The target is a 2,3-diphosphoglycerate-dependent phosphoglycerate mutase from Eubacteriales, a glycolytic enzyme. The site spans helices and loops in the latter half of the chain shown, mixing hydrophobic, polar and charged side chains.

Target sequence: MKLYVTRHGQTQYNIEVRICGRANVRLTEKGISQAHELAQSMQDTDVDLIISSPLVRAKETADIVGAAIGVPVEVDDRLAERDYGVIDGTYEGTPGFMEQWVQFGYQYPEGESLLKVVQRVYNFLDDIKQRYADKKVMVISHGGVCRVINSYFESLDNEDFFKFNLGNCKVLQYDL

Starting minibinder: MKKFYNLEGELLLTIDPDSPSDRKTLRFLYRAAKDALEAQEKDPKGLGRLDEDMLQFAKDIIEAYE

Predicted structure:
């Protein structure tokens, strides 16, 4: 199957450099514009369906694209961004954040660890591989999830794994 | 099922060895653990240094993967 992976359009938290986990932040005007440009770029790809994160910023992006290219949008909870728990909405520049963020097993209070994100995303990828074997599927998710999806296909060392960053409404393509 | 705990006894991860996606998860963690241990040996005070819990977790992952 063919897999297209993209990150939702810009939100206010992206502008402010705030940690955005399960907080349901909406697209900015620029984010909406990015979603329309993404839709234009996808018109000739013959995508069969879109699978979106349940979070509003991803769903808004997916609905714009789905309406423009004429394909259904489904939601899958396994595509939600990492749950940052009590630190959701705080600034990424907060002292100590990066030191904890790179610890694979660290679980934020009321949140989840990177380990659990990897596990649920790999489970999602193996599931859609079977369910949509002959399909072209577009996934719309988040920066952290897109990083984890890339690790399923490309073996990066830890430094390059954490440096991986897909821009808002940019698209990667994989054979799954 | 394979279960991995931190030094406080909290469950970090449960792996179903019959699940293809869980085996891929374990393979990802094996590589990540090896990279982290190598980096820490070369620069024990560098960015990305494992704390004591994560150091033991990395060793447990490597041992389980074999």
């Amino acid at each position: 199957m063919k897999l297209y992976v993209t990150r939702h359009g810009q939100t206010q938290y992206n502008i402010e450099v705030r940690i955005c986990g399960r907080a349901n932040v909406r697209l900015t005007e620029k984010g909406i514009s990015q979603a329309h440009e993404l839709a234009q770029s996808m018109q000739d790809t013959d995508v069969d369906l879109i699978i979106s994160s349940p979070l509003v910023r991803a769903k808004e992006t997916a609905d714009i694209v789905g309406a423009a290219i004429g394909v259904p949008v489904e939601v899958d909870d396994r595509l939600a961004e990492r749950d940052y728990g009590v630190i959701d909405g705080t600034y990424e520049g907060t002292p100590g954040f990066m030191e904890q963020w790179v610890q694979f097993g660290y679980q934020y209070p009321e949140g989840e660890s990177l380990l659990k994100v990897v596990q649920r995303v790999y489970n999602f990828l193996d599931d859609i591989k079977q369910r949509y074997a002959d399909k072209k599927v577009m996934v719309i998710s988040h920066g952290g999830v897109c990083r984890v999806i890339n690790s399923y296909f490309e073996s990066l060392d830890n430094e390059d794994f954490f440096k991986f960053n897909l821009g808002n409404c940019k698209v990667l393509q994989y054979d799954l | 099922m394979k279960k991995f705990y931190n030094l406080e006894g909290e469950l970090l991860l449960t792996i179903d060895p019959d699940s293809p996606s869980d085996r891929k998860t374990l393979r990802f963690l094996y590589r990540a653990a090896k990279d982290a241990l190598e980096a820490q040996e070369k620069d024990p005070k560098g960015l990305g240094r494992l704390d004591e819990d994560m150091l033991q977790f990395a060793k447990d992952i490597i041992e389980a993967y074999e």

All structures and binding effects here are computed predictions, not laboratory measurements. Each round alters the best design so far, initially the starting one. Residues numbered up to 66 are the binder's; all higher numbers are the target's.

## Round 1

Which way do Thr25 to Arg (first helix) and Met54 to Ser (second helix) shift predicted affinity?

Result: Neither way; it is likely unchanged.

The binder repositions. Arg25 trades Gln119 for Tyr122 and a backbone hydrogen bond with Tyr152, but nears the like-charged Lys129. Ser54 loses methionine's packing against Gln103 and Gly105. Gains and losses may cancel, and neither change stays.

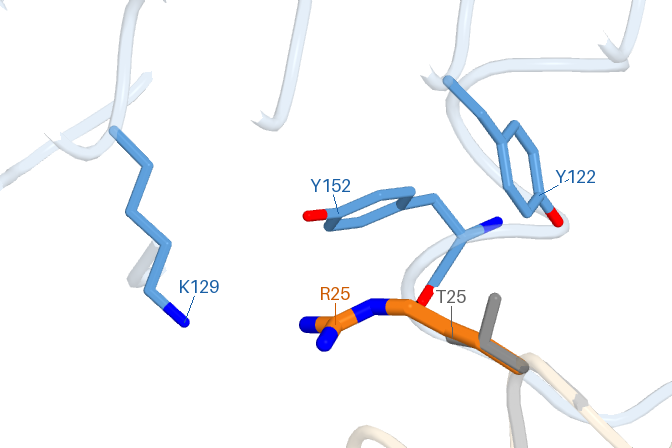
Thr25 to Arg near Tyr122, Lys129 and Tyr152, old binder overlaid on the new pose, with the old side chain gray, the new orange and target residues blue. These views use one predicted model apiece and draw its polar contacts as dashes; a bond that most other predictions lack is treated as absent in the text.

## Round 2

Are Leu29 to Val (first helix) and Phe57 to Val (second helix) predicted to be affinity-enhancing, affinity-reducing or affinity-neutral?

Result: Affinity-neutral.

Val29 still reaches Leu115, while Val57 loses it, suggesting that contact from position 57 is dispensable. Neither is kept.

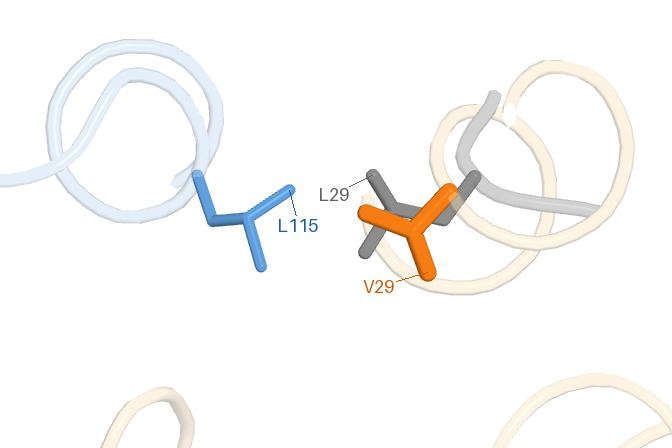
Leu29 to Val beside Leu115.

## Round 3

Are Ser21 to Trp (first helix) and Leu50 to Phe (loop) neutral for predicted binding?

Result: No, they are detrimental, and are dropped.

Ser21 nestles against Tyr122, Asn123 and Asp126, hydrogen-bonding to the last through backbone. Tryptophan, perhaps too bulky, only grazes Phe153 in an altered pose, while Phe50 meets Gly105.

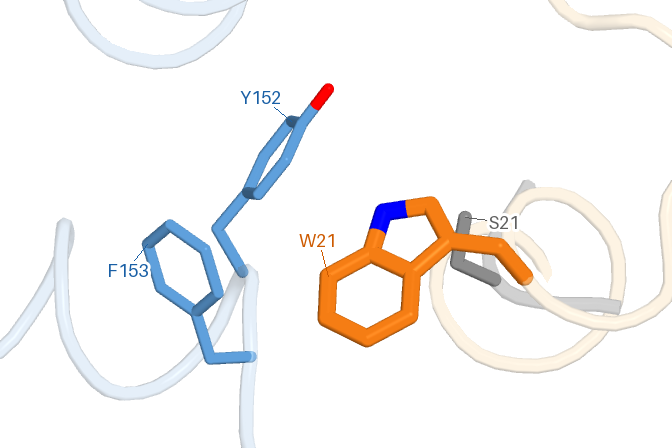
Ser21 to Trp with Tyr152 and Phe153, old binder overlaid.

## Round 4

Where do Arg31 to Phe and Asp35 to Ser, both in the first helix, send predicted affinity?

Result: Downward, so both are discarded.

Phenylalanine cannot replace arginine's hydrogen bond to Ser155 and finds no stable partner. Ser35 preserves aspartate's contacts with Asp157 and Asn158, making position 31 the likelier cause.

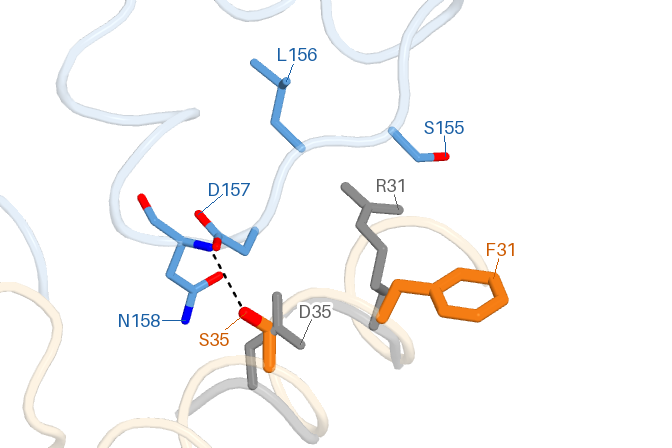
Arg31 to Phe and Asp35 to Ser beside Ser155, Asp157 and Asn158.

## Round 5

How would you categorise Leu29 to Tyr with Ala32 to Gly, both in the first helix?

Result: Strongly affinity-reducing in the prediction; neither stays.

The pose changes. Tyr29 extends beyond Leu115 to Val118, Gln119 and Tyr122, but Gly32 loses alanine's packing on Phe104 and its backbone bond to Asn158. Ring bulk or glycine's helix-loosening flexibility could be responsible.

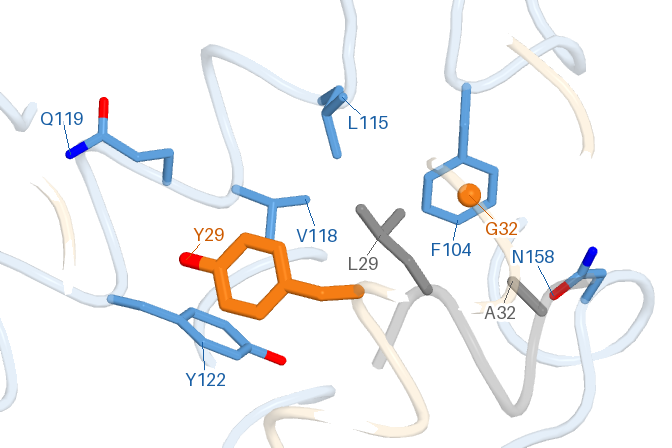
Leu29 to Tyr and Ala32 to Gly amid Phe104, Leu115, Tyr122 and Asn158.

## Round 6

Are the first-helix changes Ser21 to Ala and Ala36 to Tyr neutral for modelled binding?

Result: Yes, neutral; both are set aside.

Ala21 retains serine's contacts, so the hydroxyl seems unnecessary. Tyr36 goes from alanine's light touch on Asn158 to packing there and bonding with the Val102 and Phe104 backbone, without evident benefit.

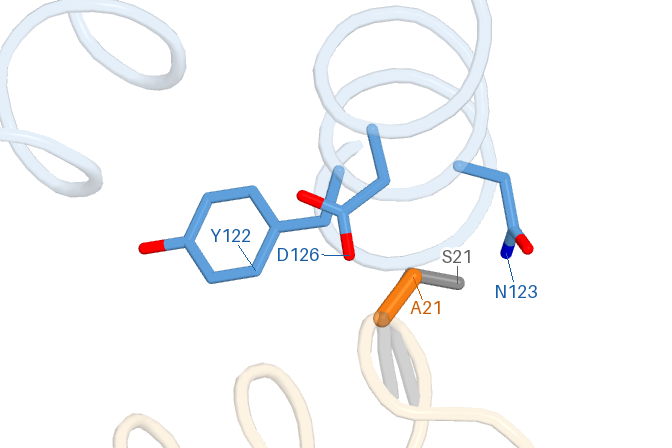
Ser21 to Ala against Tyr122, Asn123 and Asp126.

## Round 7

In which direction do Leu50 to Phe (loop) and Phe57 to Tyr (second helix) move predicted affinity?

Result: Neither direction, and neither is retained.

Position 50 remains peripheral, brushing Phe104 instead of Gln103. Tyr57 leaves Leu115, as does Leu13, but Phe28 picks it up, possibly compensating.

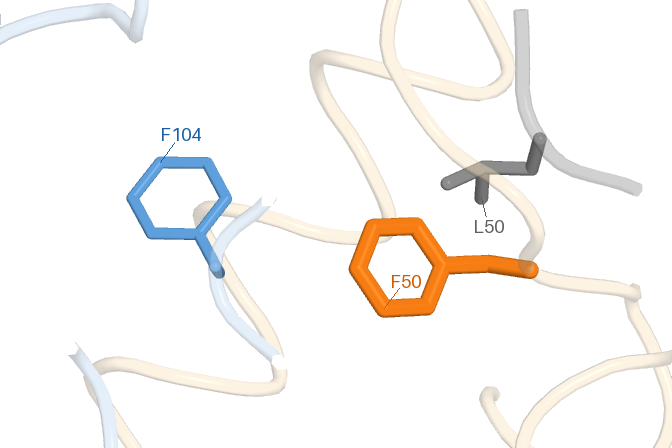
Leu50 to Phe near Phe104, old binder overlaid.

## Round 8

Do Phe28 to Ile and Asp35 to Ser, in the first helix, enhance, reduce or preserve predicted affinity?

Result: They reduce it sharply and are dropped.

Phe28 fills a largely hydrophobic pocket of Phe104, Val118, Tyr122, Ser151 and Phe161. In the shifted pose, isoleucine only skims the site, and Ser35 loses its Asn158 bond. Since Ser35 held that bond in round 4, the missing ring probably matters most.

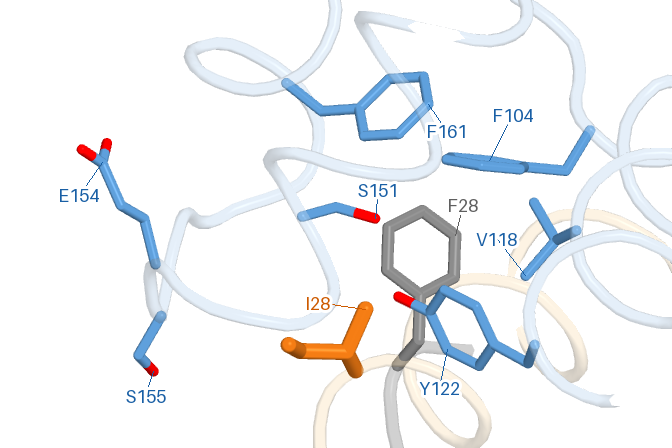
Phe28 to Ile amid Phe104, Val118, Tyr122, Ser151 and Phe161.

## Round 9

Is Leu13 to Ser (second strand) with Asp35 to Glu (first helix) neutral for predicted binding?

Result: No, it is detrimental, and is discarded.

Small, polar Ser13 abandons the hydrophobic Leu115. The longer Glu35 bonds to Phe104's backbone instead of Asn158's. Either could drive the accompanying change of pose.

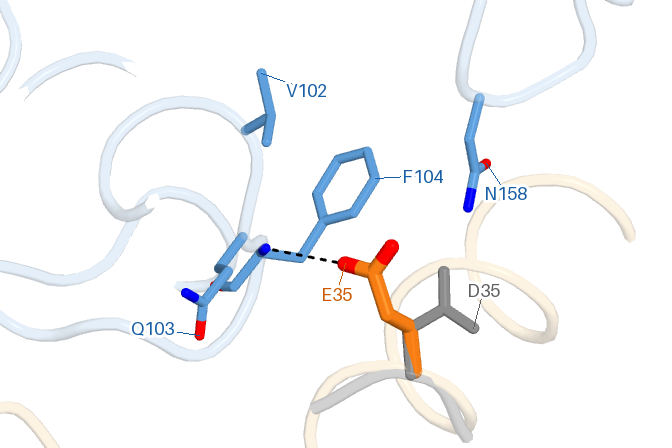
Asp35 to Glu near Phe104 and Asn158, old binder overlaid.

## Round 10

Which way does predicted affinity go with Leu13 to Tyr (second strand) and Arg49 to Tyr (loop)?

Result: Downward; neither is kept.

Tyr49 still bonds to Gln103, as arginine did through backbone. Tyr13, however, leaves Leu115 for Tyr122 and Asp126 as the binder repositions, suggesting the ring fits poorly in leucine's place.

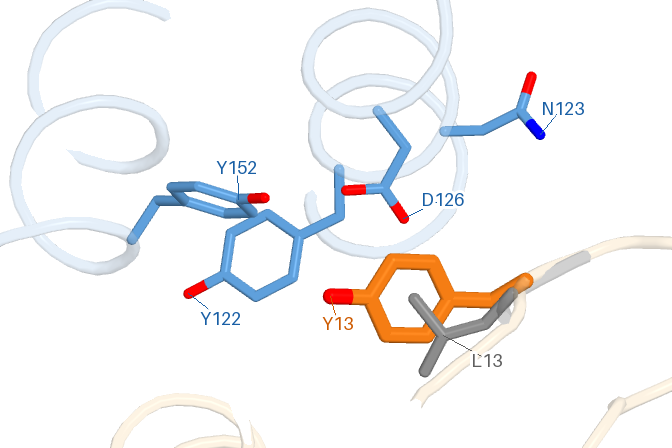
Leu13 to Tyr against Tyr122 and Asp126, old binder overlaid.

## Round 11

What category fits Arg31 to Lys (first helix) with Asp51 to Asn (loop)?

Result: Affinity-neutral in the model, so neither stays.

Lysine, also a hydrogen-bond donor, swaps the Ser155 bond for one to Leu156's backbone. Position 51 only grazes Gln103 either way.

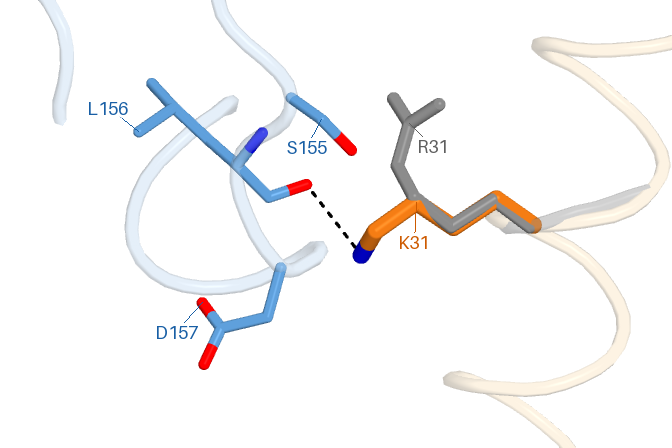
Arg31 to Lys beside Ser155 and Leu156.

## Round 12

Are Leu13 to Gln (second strand) and Leu50 to Lys (loop) neutral for computed binding?

Result: No, they are detrimental, and are set aside.

Polar Gln13 exchanges Leu115 packing for an Asp126 hydrogen bond in a different pose. Lys50 stays marginal, brushing Gln107, which points to position 13.

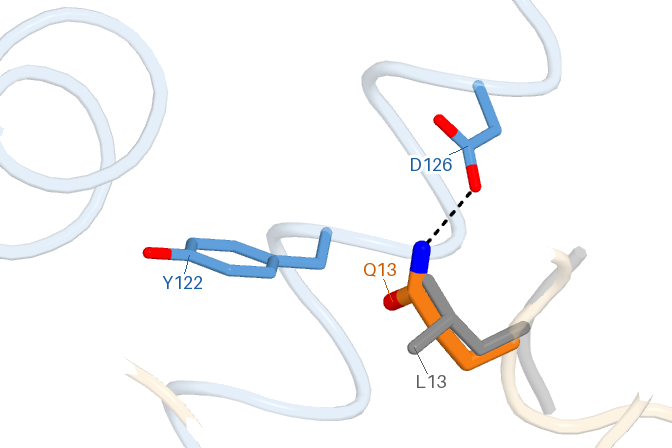
Leu13 to Gln near Tyr122 and Asp126, old binder overlaid.

## Round 13

How do Leu13 to Ile (second strand) and Leu47 to Phe (loop) shift predicted affinity?

Result: Upward; this becomes the best design so far.

Ile13, still aliphatic, keeps Leu115 and adds Gln119. Phe47 reaches Val102, Glu159 and Phe162, where leucine had no lasting contact. Either may help by burying more surface, although Phe28 loses Phe104.

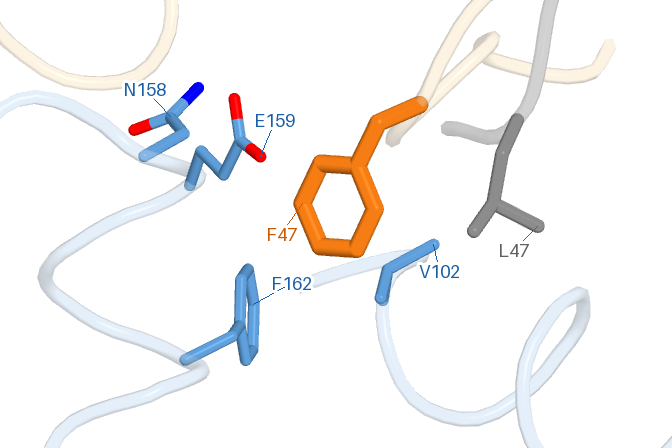
Leu47 to Phe against Val102, Glu159 and Phe162.

## Round 14

Are Thr25 to Ile and Ala36 to Lys, in the first helix, predicted to be enhancing, reducing or neutral?

Result: Strongly affinity-reducing; both are dropped.

Ile25 adds Tyr122 to threonine's Val118 and Gln119 contacts, and Lys36 gains a Gln103 hydrogen bond. Phe28 loses Tyr122, perhaps crowded out, but the contacts do not fully explain so large a fall.

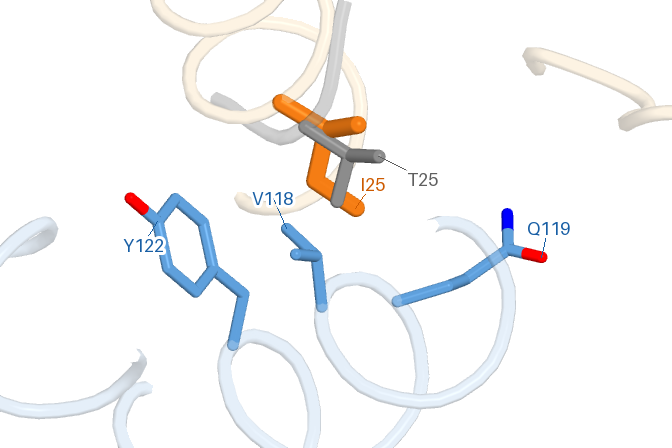
Thr25 to Ile against Val118, Gln119 and Tyr122.

## Round 15

Are Ile13 to Tyr (second strand) and Asp35 to Leu (first helix) neutral for predicted binding?

Result: No, they are highly detrimental, and are discarded.

The pose changes, with Tyr13 again leaving Leu115 for Tyr122 and Asp126. Leu35 removes a like-charge pairing with Asp157 but forfeits the hydrogen bonds to Asn158. Both losses may contribute.

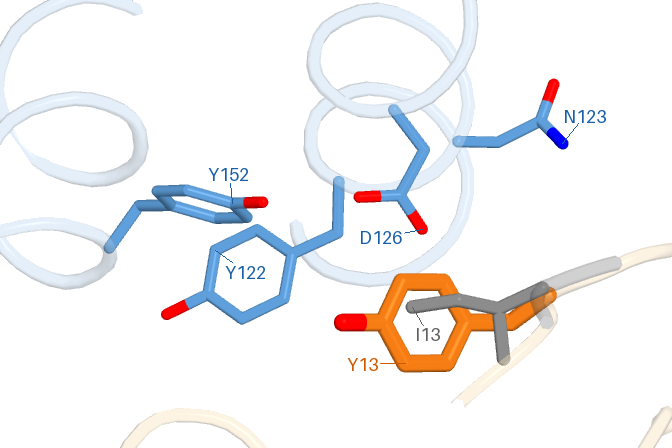
Ile13 to Tyr near Tyr122 and Asp126, old binder overlaid.

## Round 16

Where do Gly48 to Trp (loop) and Phe57 to Leu (second helix) take predicted affinity?

Result: Upward; both are carried forward.

Glycine scarcely reaches Val102, whereas tryptophan covers Val102, Asn158, Glu159 and Phe162, taking the last two from Phe47. Leu57 keeps Phe104 but releases Leu115. The broad new ring plausibly drives the gain, though it is not tested alone.

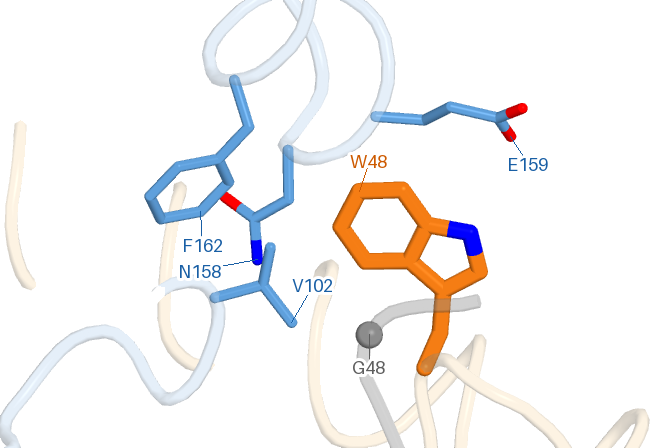
Gly48 to Trp against Val102, Asn158, Glu159 and Phe162.

## What this target wants

The overall best design comes from round 16 and carries Ile13, Phe47, Trp48 and Leu57. It is predicted to bind far better than the start, with a confidently modelled interface.

Final sequence: MKKFYNLEGELLITIDPDSPSDRKTLRFLYRAAKDALEAQEKDPKGFWRLDEDMLQLAKDIIEAYE

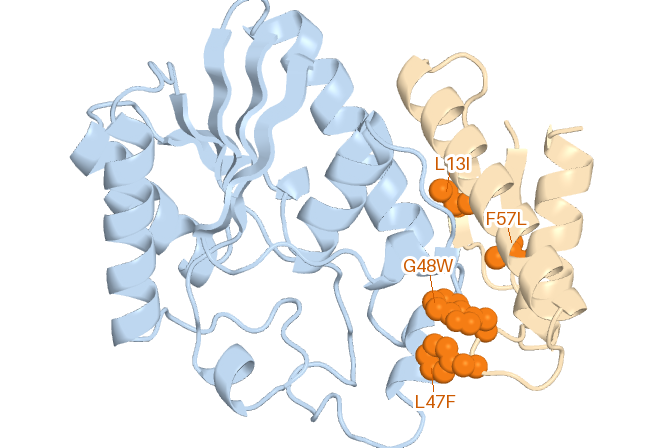
The final complex, target pale blue and binder pale orange, with side chains differing from the start as orange spheres.

The predictions favor a hydrophobic centre: an aromatic ring at binder position 28 against Val118, Tyr122 and Phe161, aliphatic side chains at 13 and 29 on Leu115, and alanine at 32 on Phe104. Aromatics at loop positions 47 and 48 extend this cover across Met98, Val102 and Phe162.

Around that centre, they favor a small residue at 21, a hydrogen-bond donor at 31 and aspartate at 35 beside Asn158. Thr14 and Asp22 bond to Gln119, and Lys24 pairs with Asp126, though these go untested. Position 57 appears tolerant.

Because changes come in pairs, individual blame is uncertain, but the predictions argue against polar or aromatic residues at 13, bulk at 21, losing the ring at 28, phenylalanine at 31, and the pairings Tyr29 with Gly32 and Ile25 with Lys36.